# Mutating a helical minibinder against an HPr family phosphocarrier protein

The starting design was a 74-residue minibinder with two helices set against an HPr family phosphocarrier protein from Planctomycetales.

Target sequence: MSEESARADVVVSNPHGLHLRPAYLLAGVAEKFHSKVELIKDGERVDAKSILSIAGLGAECGTKLQIAAKGADAQAAVNALLDLFEKELNREPKEGDSSTEEALRGAPESLD

Starting binder sequence: QQQQHEEEARIIEKIRILIEDIIFLIAFLAFVEELLKKTRSGERRRKLKKERRMARKLLRRNIRKLFRAIKKLQ

A model of the two together, with the target as the first chain:
Amino acid sequence: MSEESARADVVVSNPHGLHLRPAYLLAGVAEKFHSKVELIKDGERVDAKSILSIAGLGAECGTKLQIAAKGADAQAAVNALLDLFEKELNREPKEGDSSTEEALRGAPESLD
Amino acid sequence: QQQQHEEEARIIEKIRILIEDIIFLIAFLAFVEELLKKTRSGERRRKLKKERRMARKLLRRNIRKLFRAIKKLQ
């Protein structure tokens, strides 16, 4: 099967940066794709399917990142992450949303 | 003043987020330590040690940020 590569640039606009809650959201979307997905900050490449690796970037509001994917669904993965950066990460927390508790419920699966 | 009120609200929200992240990281580290007690595989053990190292680094960073945020409320 042919392998696809895709890349896109994005700027973090979340007021509090890529702390654990938005890292959880990013990793959750990236996990839906078969491609290898990475976030790149100043040459540092991290697995976009790892919550701790994403949070470890220390990407604050205004940080430029690159999304890179390689695999059969690479373009779809990049598009989904772009959409997330533009729409979901900038949202205020929903009323009644216990985001840290939800992230902890999902964390064991991302540890593998 | 309204401007001061808004700034304090932003700092309080940041503190809330930092505390939630710190609690998660402490629980995660406890979980990884339990797994390390049971893991003898070189590759799986290597991955667990890497996760522990990342979590410890994030924990220290978040604690520093928490102290700075608390100082701004004074």

On the binder's first helix, Ile17 lay against the target's His16 and His19. Asp21, Phe24 and Leu25 gathered around target Leu20, with Asp21 hydrogen-bonding to its backbone. Phe24 also reached target Leu104, and Phe28 met target Leu52. On the second helix, Glu51 touched target Leu111, Leu58 rested on target Leu52 and Ala55, and Arg61 hydrogen-bonded to the backbone of that alanine.

Every structure and effect on binding described here is a computed estimate, and none was measured. All mutations were made in the binder, and each variant was built from and compared with the working design, the best one up to that point.

## Isoleucine in place of Asp21, serine in place of Phe31

This pair produced a large predicted loss, and the variant could not be placed reliably on the target. Isoleucine cannot supply Asp21's side-chain hydrogen bond, whereas Phe31 had no consistent contact to lose. That suggested position 21 as the cause, although the mutations were not separated.

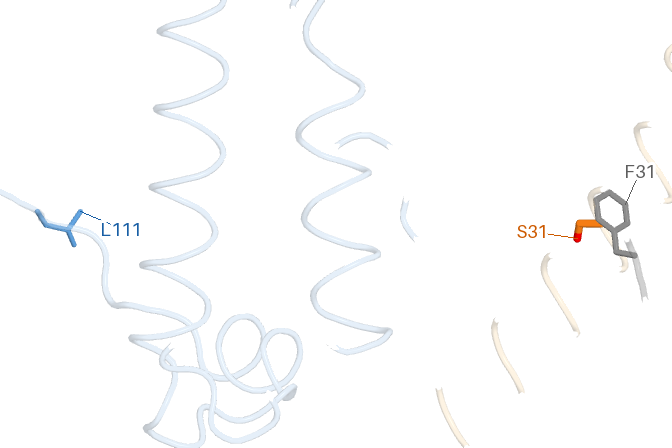
Serine in place of Phe31 near target Leu111, with the old side chain gray, the new one orange and target residues blue, as in all close-ups. Each close-up shows one of several predicted models, with close polar atoms joined by dashes; the description keeps to bonds found in a majority of the models.

## Phenylalanine in place of Asp21, asparagine in place of Arg61

These mutations were predicted to be neutral, and the starting design was retained. Both positions gave up their hydrogen bonds to the target backbone, and the binder moved. Ile17 left the target histidines and Leu25 left target Leu20, while Phe24 gained target Leu52, Ala55 and Gly56. The new packing may have offset the losses.

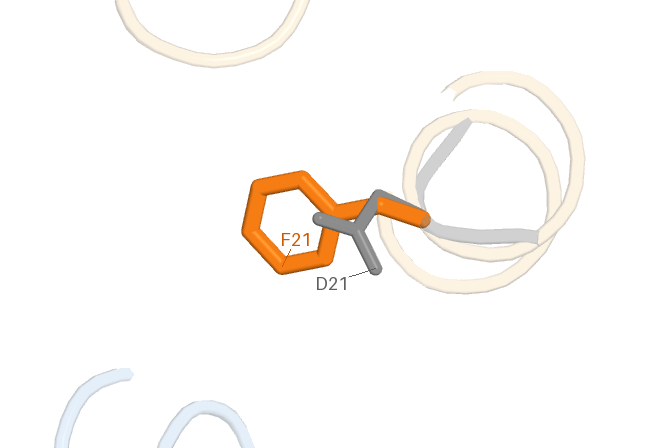
Phenylalanine in place of Asp21, with the old binder laid onto the new pose and no target residue close enough to draw.

## Serine in place of Ile17

The modelled interface deteriorated sharply, leaving no dependable binding arrangement. Ile17 had covered target His16 and His19, and a small polar serine probably offered too little nonpolar surface to their rings.

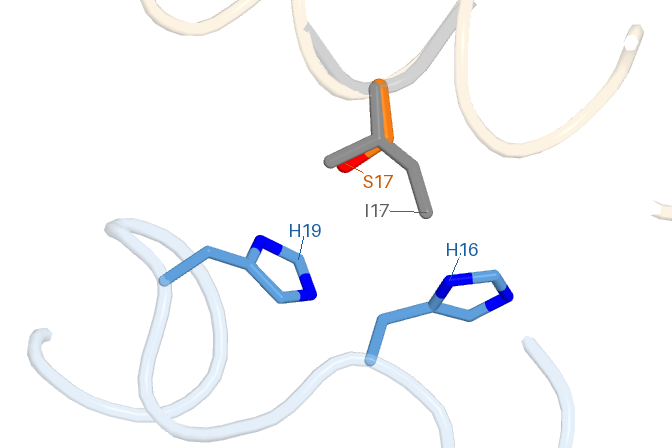
Serine in place of Ile17, laid onto the earlier design's pose beside target His16 and His19.

## Tryptophan in place of Asp21

Tryptophan was predicted to be deleterious, and the binder's position became uncertain. A bulky ring may fit poorly where aspartate had bonded to the backbone of target Leu20. Phenylalanine had been tolerated here, but only alongside another mutation and with the binder repositioned.

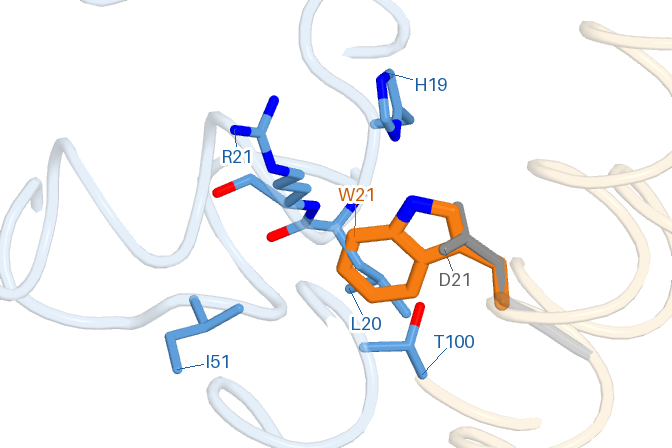
Tryptophan in place of Asp21, laid onto the earlier design's pose near target His19, Leu20 and Arg21.

## Leucine in place of Glu20, phenylalanine in place of Leu58

The modelled interaction got weaker, with no trustworthy placement of the binder. Glu20 had made no lasting contact, while Leu58 had sat against target Leu52 and Ala55. A larger ring may have crowded that helix, but an effect of the new leucine could not be excluded.

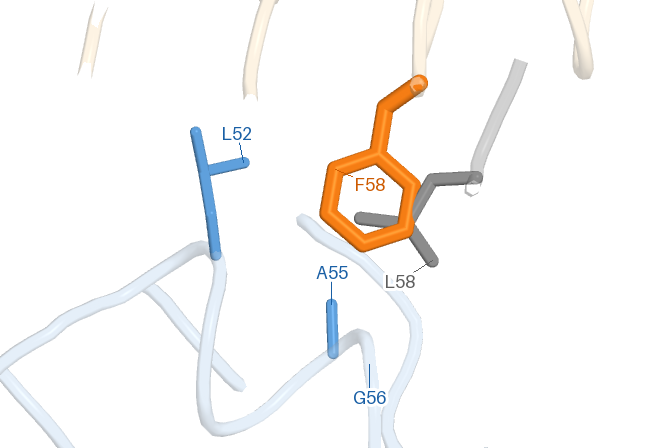
Phenylalanine in place of Leu58, with target Leu52, Ala55 and Gly56.

## Asparagine in place of Leu58

This mutation gave a predicted loss and left the binding arrangement unresolved. Asparagine is close to leucine in size but polar, so the result suggested that target Leu52 and Ala55 were better matched by a hydrophobic side chain.

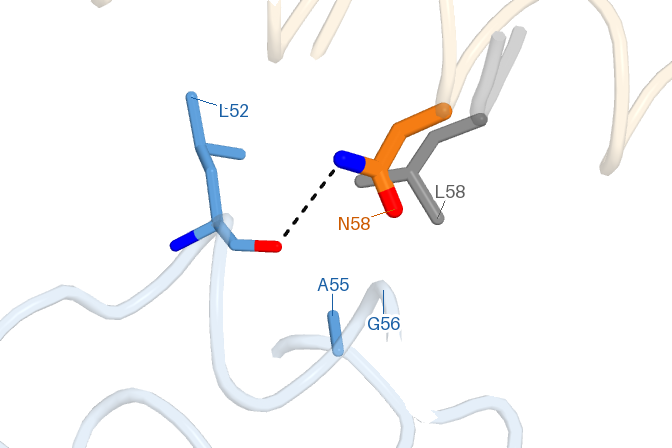
Asparagine in place of Leu58, with target Leu52, Ala55 and Gly56.

## Glutamine in place of Met54

Glutamine was predicted to be beneficial, and this variant became the working design. Met54, on the second helix, had only grazed target Ser53. Gln54 hydrogen-bonded to that serine and lay against target Leu52, although Leu58 lost its own contact with Leu52. An amide on a side chain of similar length probably suited this meeting of polar and nonpolar surface.

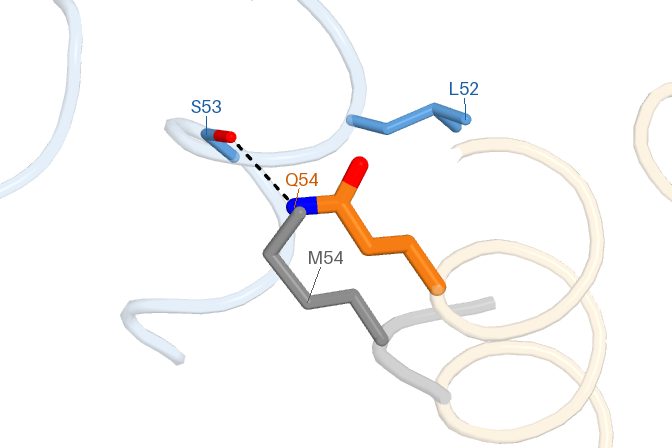
Glutamine in place of Met54, with target Leu52 and Ser53.

## Valine in place of Leu25

With valine, the modelled interface deteriorated. Leu25 had pressed against target Leu20, which the shorter side chain scarcely reached. A new contact between binder Ala27 and target Leu104 apparently did not compensate.

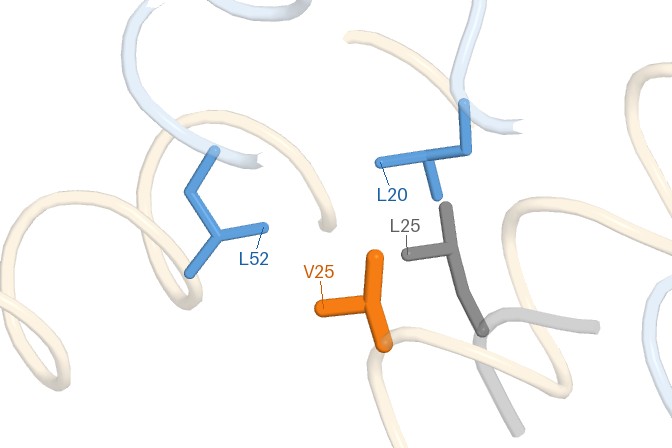
Valine in place of Leu25, with target Leu20 and Leu52.

## Tyrosine in place of Phe31

Tyrosine made no appreciable predicted difference and was not kept. It settled against target Pro108, which Phe31 had only brushed, while binder Phe24 and Glu51 picked up target Leu104 and Leu111, respectively. These additions did not translate into a predicted gain.

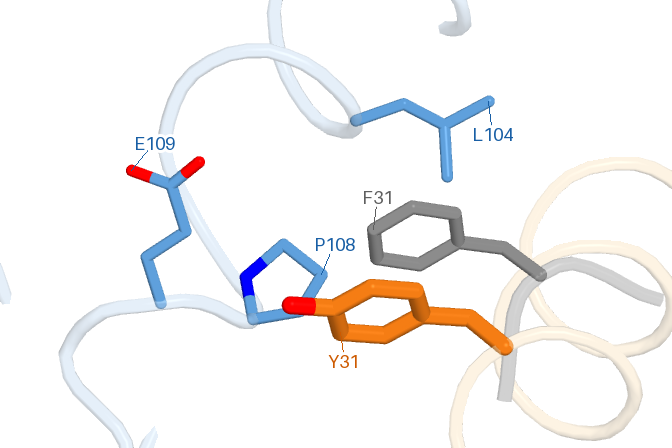
Tyrosine in place of Phe31, with target Leu104, Pro108 and Glu109.

## Valine in place of Ile17

The modelled interaction was essentially unchanged, so Ile17 stayed. Valine preserved the contacts with target His16 and His19. Binder Asp21 added packing and a hydrogen bond with His19, and Phe24 reached target Leu104. Set beside the serine result, this suggested that a branched nonpolar side chain mattered more than its exact length.

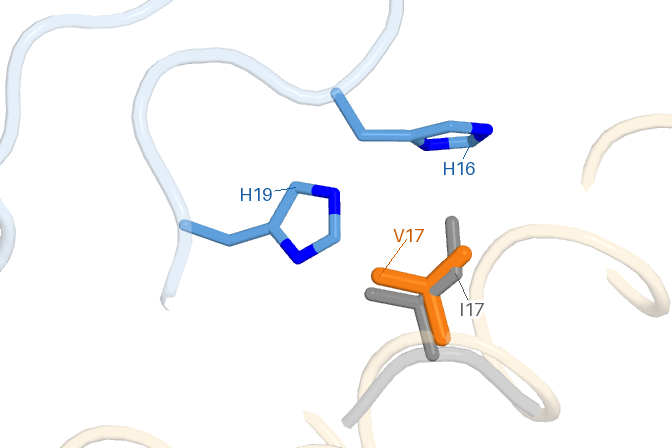
Valine in place of Ile17, with target His16 and His19.

## Threonine in place of Phe24

Threonine brought a large predicted gain and joined Gln54 in the working design. Phe24 had been resting on target Leu20. Thr24 kept that contact and added Thr100 and Glu101, in a helix near the target's C terminus, while binder Ala55 gained target Leu52. The smaller, partly polar side chain may have let that helix approach more closely.

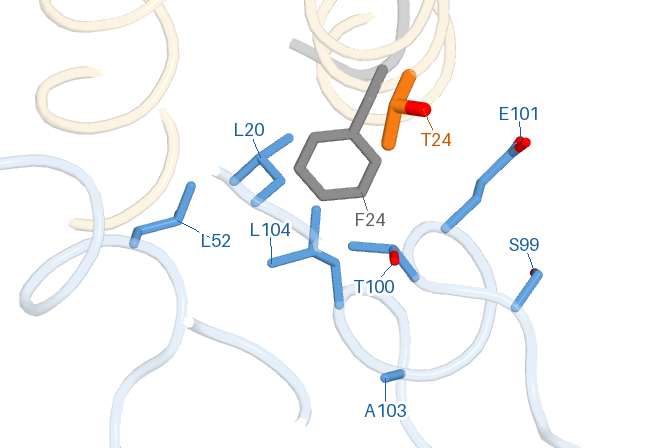
Threonine in place of Phe24, with target Leu20, Thr100, Glu101 and Leu104 among the surrounding residues.

## Tyrosine in place of Phe31, aspartate in place of Arg44

The combination was predicted to be neutral and was not carried forward. Phe31 now lay against target Arg105, and tyrosine did the same. Aspartate lost the contact that Arg44, on the second helix, had made with target Leu111, suggesting that this contact contributed little.

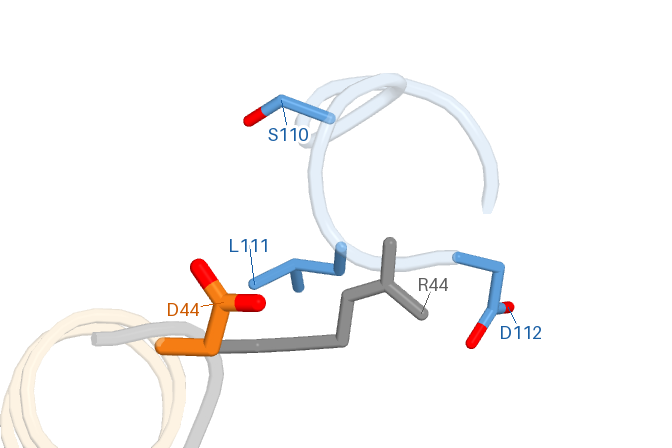
Aspartate in place of Arg44, with target Ser110, Leu111 and Asp112.

## Isoleucine in place of Phe28

This mutation weakened the modelled interaction. Phe28 had spanned target Leu52 and Leu104, whereas isoleucine met Ala103 instead and the binder sat differently. Hydrophobicity alone seemed insufficient, and the ring's reach was probably needed to bridge the two target helices.

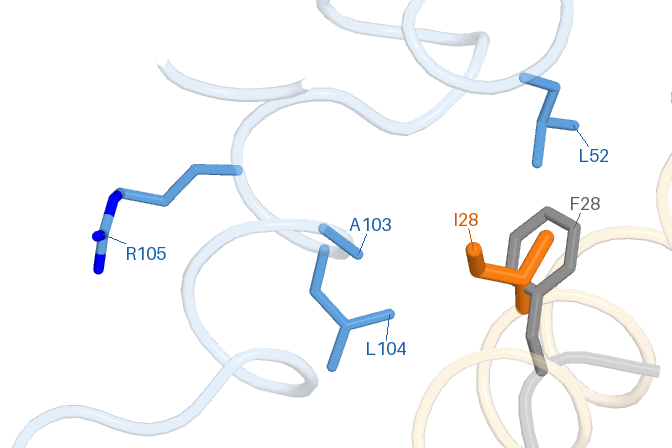
Isoleucine in place of Phe28, with target Leu52, Ala103, Leu104 and Arg105.

## Lysine in place of Glu13, glutamate in place of Asp21

The modelled interaction became much weaker. Lys13 kept the contact with target His16 and formed a salt bridge with target Glu92. Glu21 retained aspartate's interactions with target Leu20 and added packing and a hydrogen bond with His19. However, binder Thr24 lost target Leu20, and binder Ala55 lost target Leu52. The longer glutamate may have disturbed this packing, but the contacts did not clearly explain so large a loss, and neither mutation was tested alone.

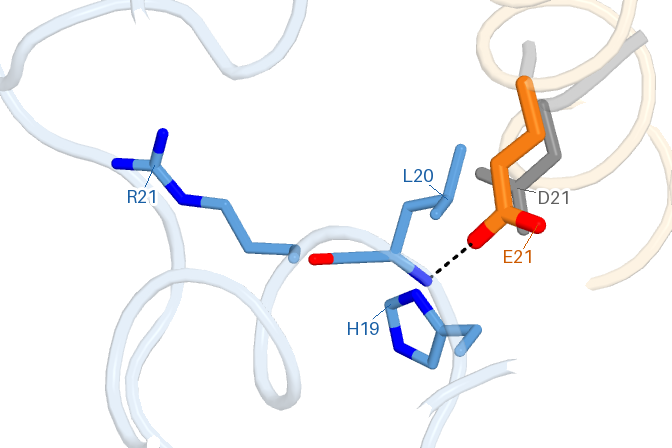
Glutamate in place of Asp21, with target His19, Leu20 and Arg21.

## Phenylalanine in place of Arg10, glutamine in place of Lys14

The modelled interface improved, and both mutations entered the working design. Arg10 and Lys14, early in the first helix, had only skimmed target His16. Gln14 remained marginal, but Phe10 lay against target Pro15 and His16. Aromatic rings pair well with proline and histidine, making Phe10 the plausible contributor, though no variant isolated it.

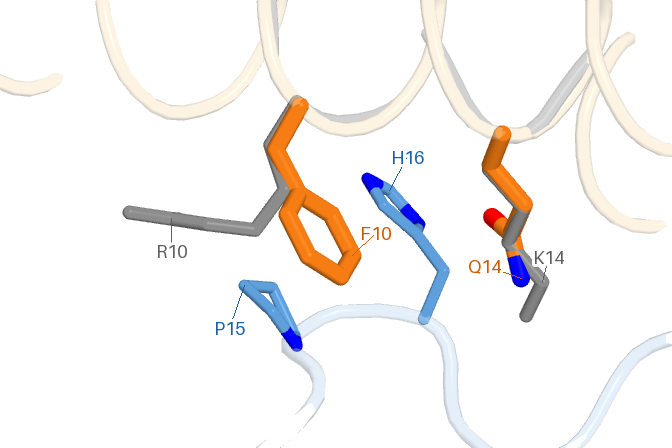
Phenylalanine in place of Arg10 and glutamine in place of Lys14, with target Pro15 and His16.

## Arginine in place of Glu13

Reversing this charge was predicted to be neutral, and Glu13 was retained. Both side chains leaned on target His16, so charge seemed to matter little here. This hinted that glutamate at position 21 had driven the earlier paired loss, although both the basic residue and the working design differed.

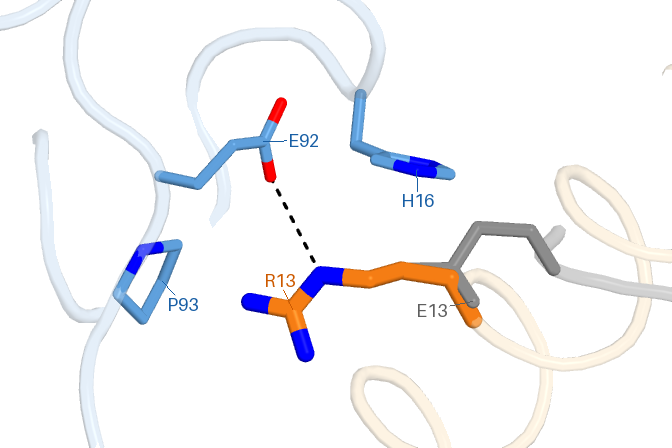
Arginine in place of Glu13, with target His16, Glu92 and Pro93.

## Tryptophan in place of both Gln54 and Leu58

The pair was predicted to be strongly deleterious, and no credible binding arrangement emerged. It removed the glutamine that engaged target Leu52 and Ser53 and the leucine that rested on target Ala55. Two bulky rings, one helical turn apart, probably crowded this surface, though their separate effects were unknown.

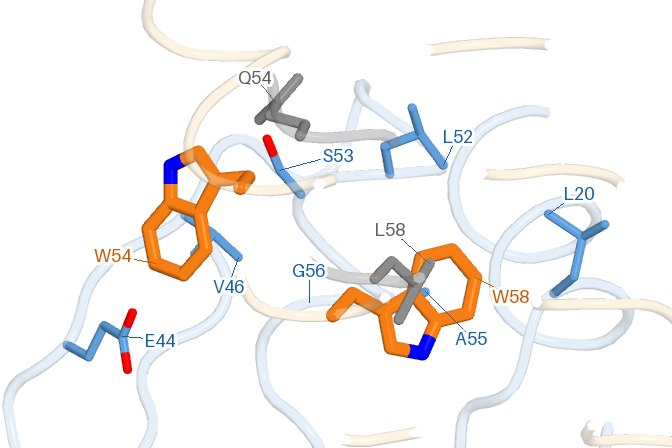
Tryptophan in place of Gln54 and Leu58, with target Leu52, Ser53, Ala55 and Gly56 among the nearby residues.

## The final design and what the target favors

The best design carried Phe10, Gln14, Thr24 and Gln54. Its interface was modelled with confidence and represented a large predicted gain over the start.

Final binder sequence: QQQQHEEEAFIIEQIRILIEDIITLIAFLAFVEELLKKTRSGERRRKLKKERRQARKLLRRNIRKLFRAIKKLQ

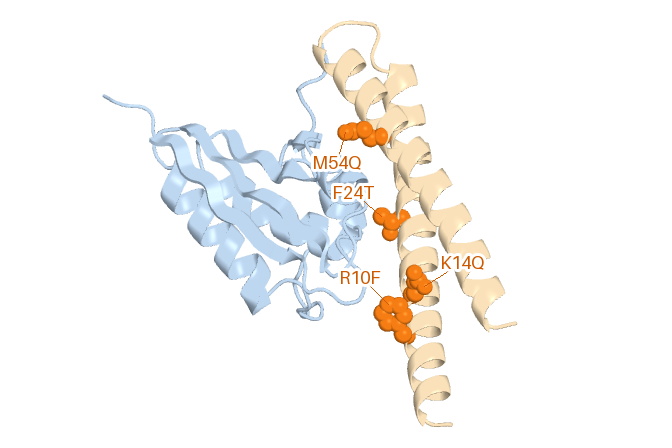
The final complex, with the target pale blue, the binder pale orange and side chains that differ from the start as orange spheres.

Along the binder's first helix, the predictions favored nonpolar cover for the target loop holding Pro15, His16 and His19, with isoleucine or valine at position 17 and probably an aromatic ring at 10. Around target Leu20, they favored a backbone hydrogen bond from Asp21, the full reach of Leu25 and a compact Thr24 that also met target Thr100 and Glu101. Phe28 bridged target Leu52 and Leu104.

On the second helix, they favored Gln54 as a partner for target Ser53 and Leu58 against target Ala55. Arg61 bonded to the backbone of target Ala55 and Gly56, though its contribution was never isolated. Positions 13, 31 and 44 appeared more permissive.

The predictions argued against serine at 17, tryptophan at 21, valine at 25, isoleucine at 28 and asparagine at 58. Isoleucine or glutamate at 21 and large rings at 54 or 58 were also disfavored, but only in paired mutations. Additional contacts did not by themselves guarantee a predicted gain.